Client: A protein surface mixes greasy side chains, which favor burial, with polar and charged ones, which need partners once water is displaced. How can a nanobody satisfy both on the sulfhydryl oxidase from Pithoviruses?

The target sequence: MCDPISTDPKKFGCGVWFSIHMLARNCKKDSDEDNFISFMNMISQTIPCKRCREHCVRFMETHKMENFKGLIDNFGNRIGLFKWSVSIHNSVNLRLGKPLVNMSDAYMIYDADIMCQDKCGTD

The starting nanobody: QVQLVESGGGLVQPRGSLRLSCAASGFTSHLIFMSWYRQAPGKEREMVSTIDVSFGSKNYSDSVKGRFTISRDNAKNTVYLHMNSLKPEDTAVYYCNAESIPNDPWGQGTQVTVSS

Backbone model:
Amino acid sequence: MCDPISTDPKKFGCGVWFSIHMLARNCKKDSDEDNFISFMNMISQTIPCKRCREHCVRFMETHKMENFKGLIDNFGNRIGLFKWSVSIHNSVNLRLGKPLVNMSDAYMIYDADIMCQDKCGTD
Amino acid sequence: QVQLVESGGGLVQPRGSLRLSCAASGFTSHLIFMSWYRQAPGKEREMVSTIDVSFGSKNYSDSVKGRFTISRDNAKNTVYLHMNSLKPEDTAVYYCNAESIPNDPWGQGTQVTVSS
């Protein structure tokens, strides 16, 4: 579970990952995917940890996001960039010896329609 | 879809060696990671080793570091697990897994048995 909002630099990473996965999960059309790619390009330049930044840049060079646009699952959902986002997260987890994120669990967690239906911020 | 076929399992003496193979077929252009997992009777499936199929970065569980080596033949979309200095506790069904699109398929598994 991601910590609530925190001023601790070690905890900002959790919020950044949340934003990455939310944007990727909820791509519904080409422009959403283009916006995600622009977002990731900006984020990769501002990661505070140099090793983390270098790792992410390397991953992005070897796994081009553009190649994951428009990929559809059996239910018509755009899953390419979402799986890409989980994969870059898992590449970091693997390097750090952390458990890998299960794709099916992550897919359900970051569905904006499920997460906030009526009263965002109240429950 | 990506399909995975494992091979190379069998019965081996302690301190022996085996080489497992996992061949990926189908739509492999979005293949990101390939991993070996194992599951001994009555235990949870555990990660053994993972390789990034594009960059070649590798990781190993502590229980196999120094004894097992993961490698990939890029031309064949095949990943190998070279298992050396085998111990009875390495006895398990070994599974190949891929992180790909649209799914993360598993192979059917190959039995490795290290006799005492």

Consultant: That depends on fit as well as chemistry. Every structure and outcome here is a computed prediction, not a measurement. Numbering runs sequentially along each chain, without an antibody scheme, and swaps always refer to the binder, whose binding loops are CDR1, CDR2 and CDR3. The starting design, which the model cannot place reliably, is our baseline until a candidate beats it.

Client: What does E99D do in CDR3?

Consultant: It is predicted to boost binding greatly and becomes the baseline. With Glu99 there is no dependable complex to inspect. Asp99 rests against target Lys83, forming a salt bridge and a backbone hydrogen bond with it, and also hydrogen bonds to target Ser87. The shorter side chain probably holds the same negative charge at a more suitable distance.

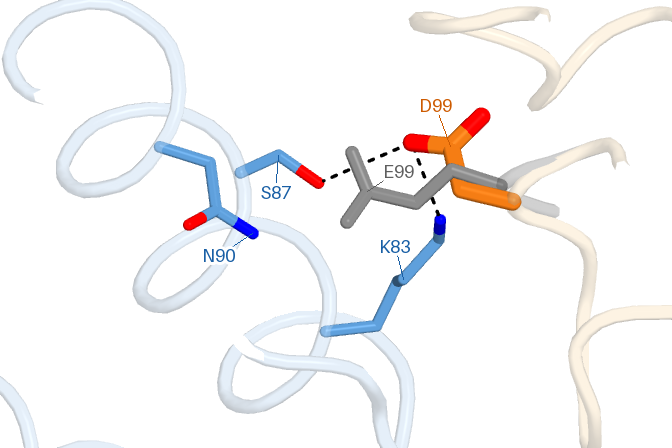
E99D near target Lys83, Ser87 and Asn90, with the old side chain gray, the new one orange and target residues blue. Throughout, dashed lines are the polar contacts of just the one model drawn; the text counts only contacts that most of the models share.

Client: And S54D/N59L in CDR2?

Consultant: That candidate is far less likely to bind, by the model. In the baseline, binder Ser54 grazes target Thr62 and His63, while binder Asn59 lies against target Leu94. Adding a charge at one and removing polarity at the other leaves no reliable placement, and either could be responsible.

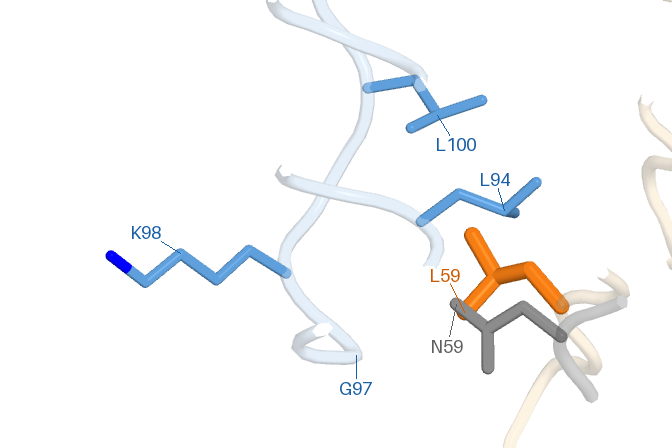
N59L beside target Leu94, Gly97, Lys98 and Leu100.

Client: How does I101L fare in CDR3?

Consultant: It is about level by the score, so Ile101 stays. Isoleucine contacts target Phe68, Ile79 and Lys83; leucine trades Phe68 for Leu71, and binder His30 gains a backbone hydrogen bond to Lys83. This largely greasy patch seems to accept either branching pattern.

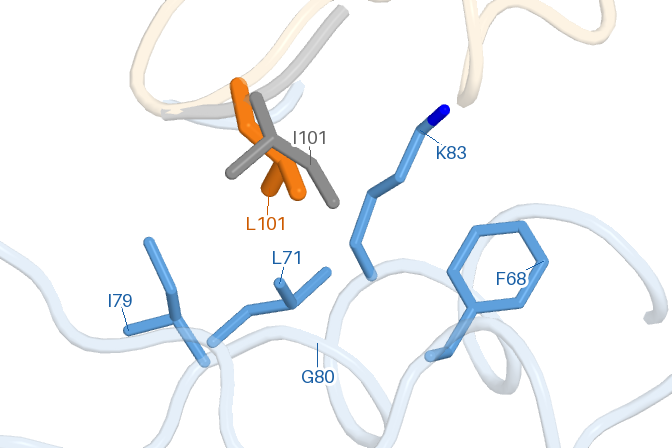
I101L among target Phe68, Leu71, Ile79 and Lys83.

Client: What about F33H/D99E, spanning CDR1 and CDR3?

Consultant: The pair is predicted to diminish binding sharply, and the binder's position becomes uncertain. Binder Phe33, which covers target Ser87, Asn90, Ser91 and Leu94, becomes a smaller, more polar ring. Restoring Glu99 undoes the earlier gain and could suffice to explain this, so histidine cannot be judged separately.

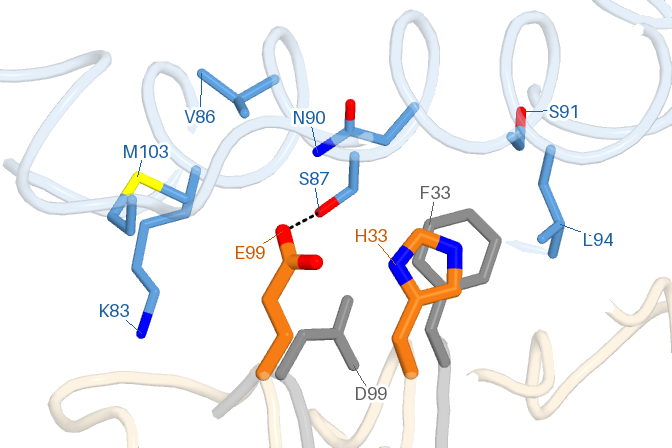
F33H/D99E with target Lys83, Ser87, Asn90, Ser91 and Leu94.

Client: What happens with D52N in CDR2?

Consultant: By the score, it is far inferior. Binder Asp52 hydrogen bonds to target His63, whereas the Asn52 candidate has no trustworthy pose. The amide is similar in size but neutral, and it turns an acceptor into a donor, which may spoil that pairing.

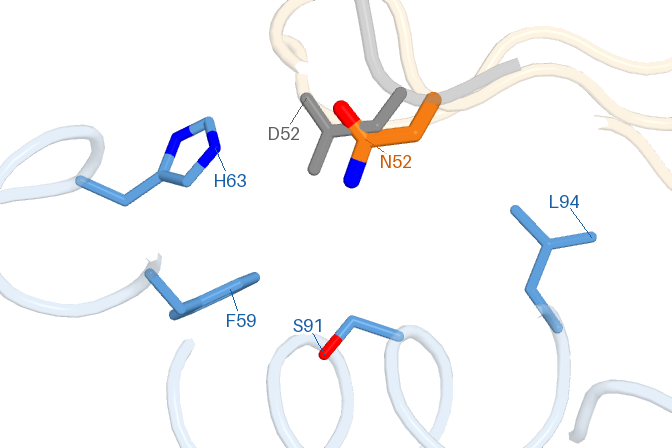
D52N near target Phe59, His63, Ser91 and Leu94.

Client: And S57I, in the same loop?

Consultant: The model makes it much less likely to bind. Like the serine, Ile57 touches target Leu94, and it also reaches Arg95. However, the binder loses Asp52's hydrogen bond to His63, Thr50's contact with Leu94 and Ile101's with Ile79. The branched hydrophobic group may push the binder out of register.

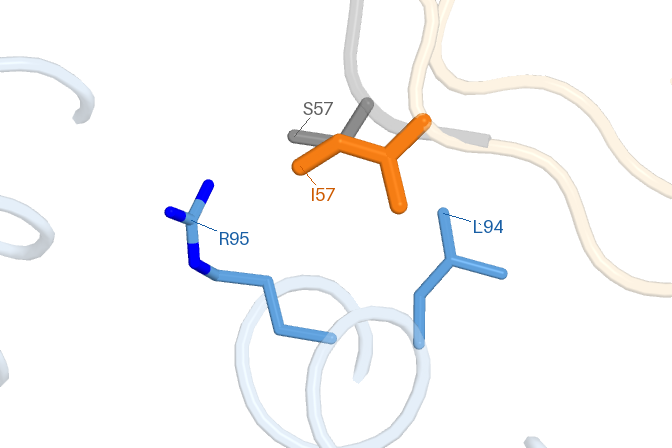
S57I beside target Leu94 and Arg95.

Client: What does F33Y do in CDR1?

Consultant: Predicted binding is essentially unchanged, and Phe33 stays. Tyr33 hydrogen bonds to the backbone of target Ser87 and Ser91 and touches Leu100 instead of Leu94. Binder His30 gains a backbone bond to Lys83, while Ile101 leaves Phe68. The new bonds may only repay the cost of stripping water from the hydroxyl.

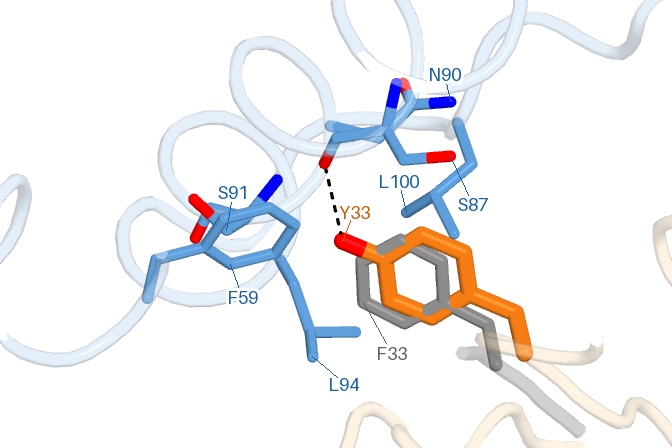
F33Y among target Ser87, Asn90, Ser91, Leu94 and Leu100.

Client: How about N59R/S100R, in CDR2 and CDR3?

Consultant: Together they are predicted to diminish binding greatly. Binder Arg59 keeps the asparagine's contact with target Leu94 and adds hydrogen bonds to the backbone of Gly97 and Lys98. Binder Arg100, like the serine, only brushes target Lys83. Meanwhile His30 loses its bond to target Asn67, and Asp99 no longer nestles against Lys83. Positive charge near that lysine may be unwelcome, but neither swap is isolated.

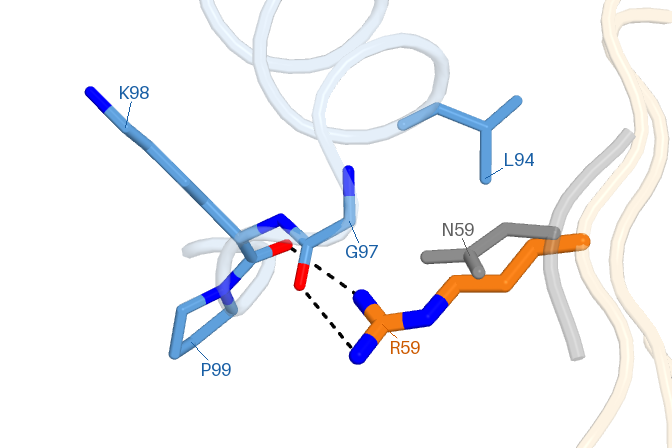
N59R near target Leu94, Gly97 and Lys98.

Client: What about S54Y in CDR2?

Consultant: It is far inferior by the score. Binder Ser54 only skims target Thr62 and His63, yet tyrosine leaves the model without a convincing complex. A light contact need not mean spare room, and the ring may be too large.

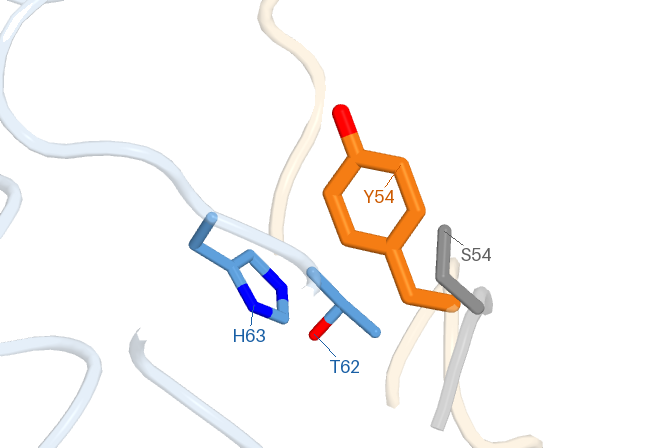
S54Y beside target Thr62 and His63.

Client: And T50E in that loop?

Consultant: Binding becomes far less likely, by the model, and no dependable pose emerges. Binder Thr50 sits against target Leu94 and Leu100. Glutamate would bring a charge to leucines that cannot compensate it, a plausible cause.

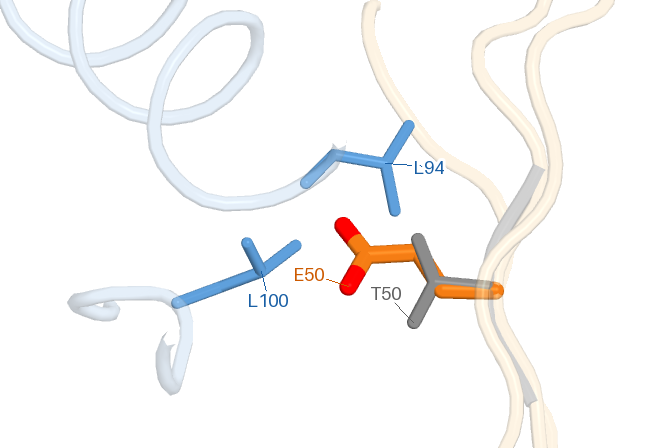
T50E laid onto the earlier design's pose, with target Leu94 and Leu100.

Client: How does H30W/S54N fare, across CDR1 and CDR2?

Consultant: This candidate is inferior by the score. Binder Trp30 keeps the histidine's contacts with target Phe68 and Leu71, but exchanges its hydrogen bond to Asn67's backbone for contact and a backbone bond with Lys83. Asn54 presses closer to target Thr62 and His63. Binder Asp99 loses its snug fit against Lys83, and Ile101 leaves Phe68, so either larger residue may displace others.

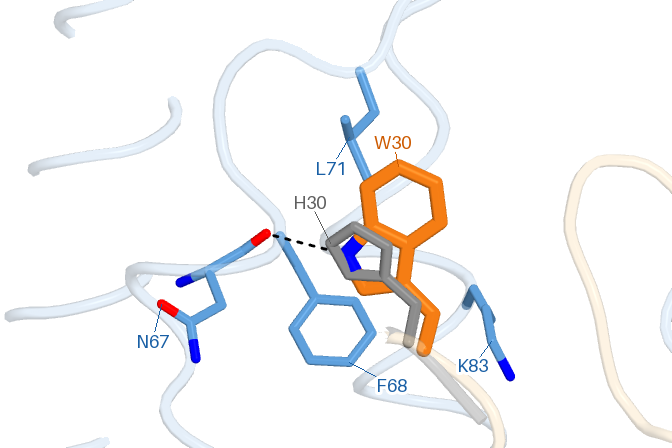
H30W among target Asn67, Phe68, Leu71 and Lys83.

Client: What does P102G do in CDR3?

Consultant: The model finds it about as likely to bind, so proline stays. Binder Pro102 lightly touches target Asp73, Ile79, Met103 and Tyr107. Glycine makes no lasting contact, though binder His30 gains a backbone bond to Lys83. The proline ring apparently contributes little here.

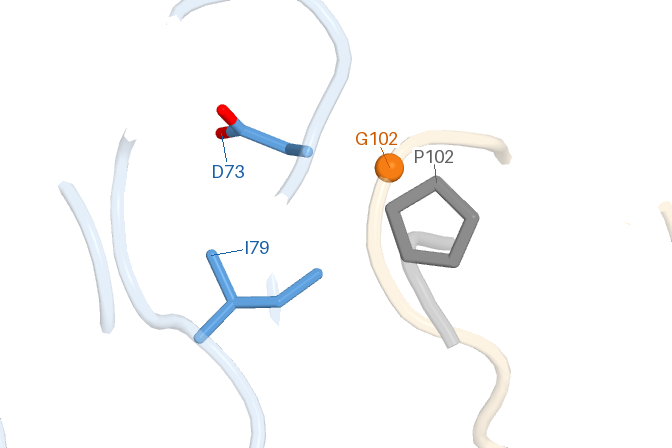
P102G near target Asp73 and Ile79.

Client: And D52L/S57D in CDR2?

Consultant: The pair is predicted to boost binding and joins Asp99 in the baseline. Leu52 gives up the aspartate's bond to target His63 and lies against Ser91, while Asp57 keeps the serine's contact with Leu94. Binder Ser54 now bonds to His63, and binder Phe55 settles onto target Phe59 and Thr62. The loop seems to reseat, so position 52 need not be acidic in this setting, though neither swap earns the credit alone.

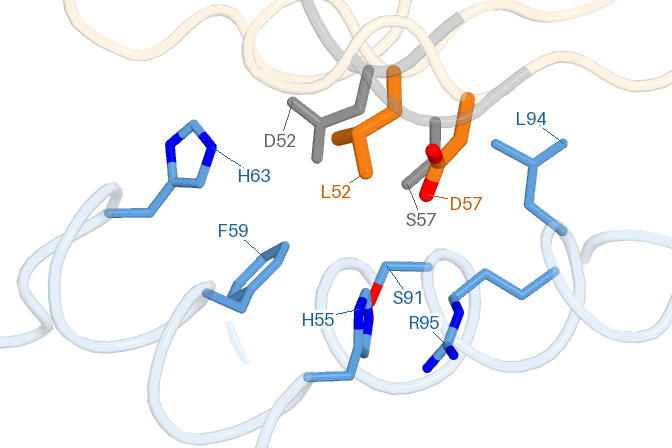
D52L/S57D with target Phe59, His63, Ser91, Leu94 and Arg95.

Client: What about L52M/I101N, in CDR2 and CDR3?

Consultant: That is less likely to bind, by the model. Met52 adds target Phe59 to the Ser91 contact, but Asn101 retains only Ile79, dropping Leu71 and Lys83. Binder Pro102 shifts from target Asp73 to Met103 and Tyr107, and Lys83 loses a backbone bond from binder Ser100 and a salt bridge from binder Asp104. An amide in a greasy patch is a reasonable suspect, though methionine may contribute.

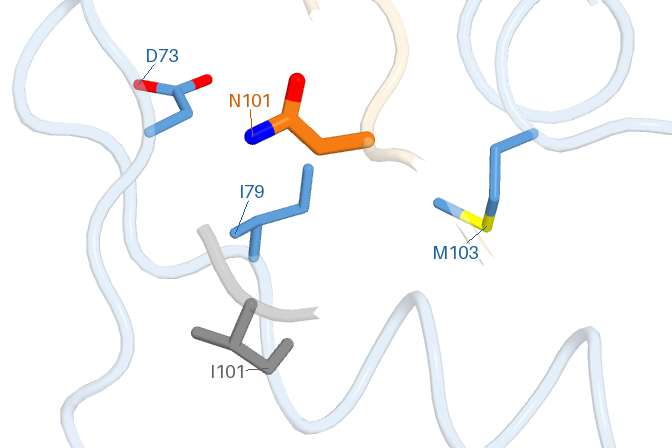
I101N, with the old binder laid onto the new pose, near target Asp73, Ile79 and Met103.

Client: How about S54T/D104R, in those same loops?

Consultant: Predicted binding is greatly diminished. Thr54 preserves the bond to target His63 and adds contact with Thr62. Arg104 forfeits the aspartate's salt bridge to target Lys83 and finds no steady partner. Binder Ser100 also loses its bond to Lys83, and Ile101 slips off Leu71 and Lys83. Charge reversal plausibly unsettles CDR3, but threonine is not cleared.

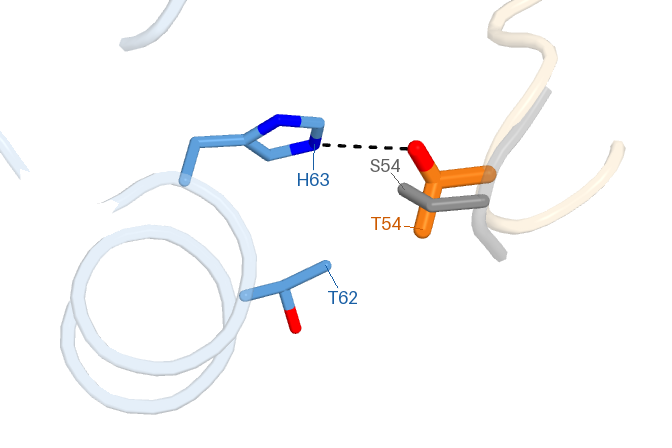
S54T beside target Thr62 and His63.

Client: And F33W/I101V, in CDR1 and CDR3?

Consultant: By the score it is much inferior, with no reliable placement. Tryptophan might crowd target Ser87, Asn90 and Ser91, where Phe33 sits, or valine might fall short of target Leu71, Ile79 and Lys83, which Ile101 reaches. These explanations cannot be separated.

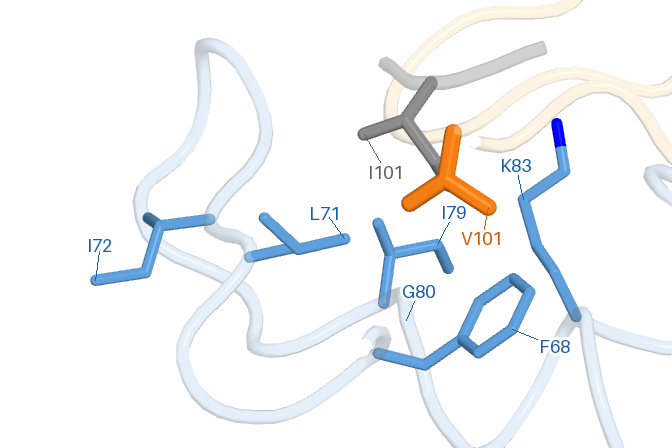
I101V among target Phe68, Leu71, Ile79 and Lys83.

Client: What does F55W do in CDR2?

Consultant: It is superior by the score and becomes the baseline. Binder Phe55 lies against target His55, Arg58, Phe59 and Thr62. Trp55 extends to His63 and hydrogen bonds to Thr62, so its broader ring and NH group seem to suit this partly aromatic, partly polar surface. Binder Phe33 also reaches target Leu100, and the backbone bond to Lys83 passes from binder Ser100 to Asp99.

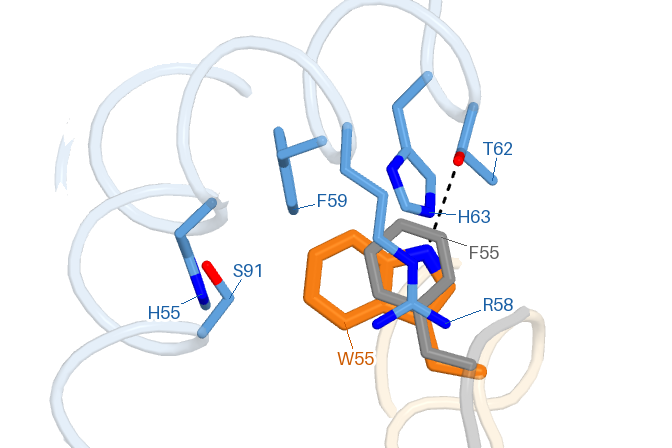
F55W with target His55, Arg58, Phe59, Thr62 and His63.

Client: And W55L/K58T in that loop?

Consultant: The model predicts diminished binding. Leu55 still touches target Phe59, Thr62 and His63, but loses His55, Arg58 and the hydrogen bond. Binder Thr58, like the lysine, only grazes target Leu94. Neighboring contacts shift, with Asp57 leaving Leu94 for a salt bridge to target Arg95. Losing the ring is the likelier cause, although the swaps come together.

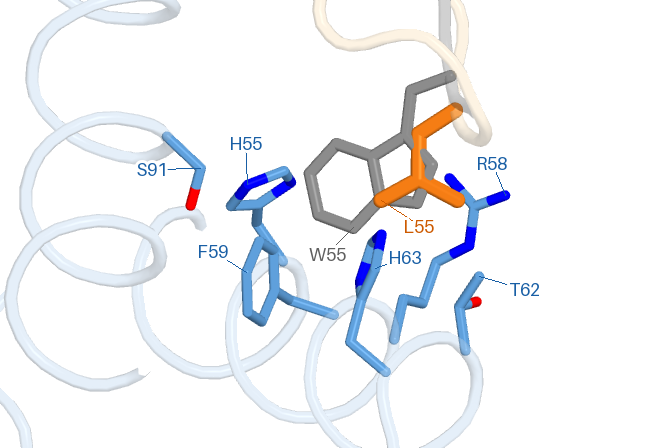
W55L with target His55, Arg58, Phe59, Thr62 and His63.

Client: Which design comes out best overall?

Consultant: The one carrying D52L/F55W/S57D/E99D. It is far more likely to bind than the start, by the model, and its predicted interface is confident.

Its sequence: QVQLVESGGGLVQPRGSLRLSCAASGFTSHLIFMSWYRQAPGKEREMVSTILVSWGDKNYSDSVKGRFTISRDNAKNTVYLHMNSLKPEDTAVYYCNADSIPNDPWGQGTQVTVSS

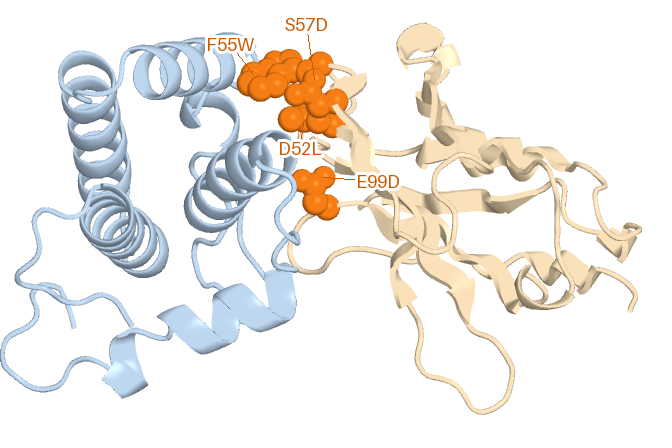
The whole final complex, with the target pale blue, the binder pale orange and side chains that differ from the start as orange spheres.

Client: So what does this target want from a binder?

Consultant: The predictions favor a short acid at binder position 99, facing target Lys83, and tryptophan at 55, spread across target His55, Arg58, Phe59, Thr62 and His63. They favor phenylalanine or tyrosine at 33, over target Ser87 and Asn90, and isoleucine or leucine at 101, against target Ile79 and Lys83. Binder Leu52 and Asp57 are supported as a pair, with small Ser54 bonding to target His63, Thr50 against target Leu100 and His30 bonding to target Asn67's backbone. Binder position 102 appears to tolerate glycine.

They argue against glutamate at binder position 50 or 99, tyrosine at 54, isoleucine at 57 and a lone change from aspartate to asparagine at 52. More tentatively, since those swaps come paired with others, they disfavor a polar residue at 101 and arginine at 100 or 104, near target Lys83.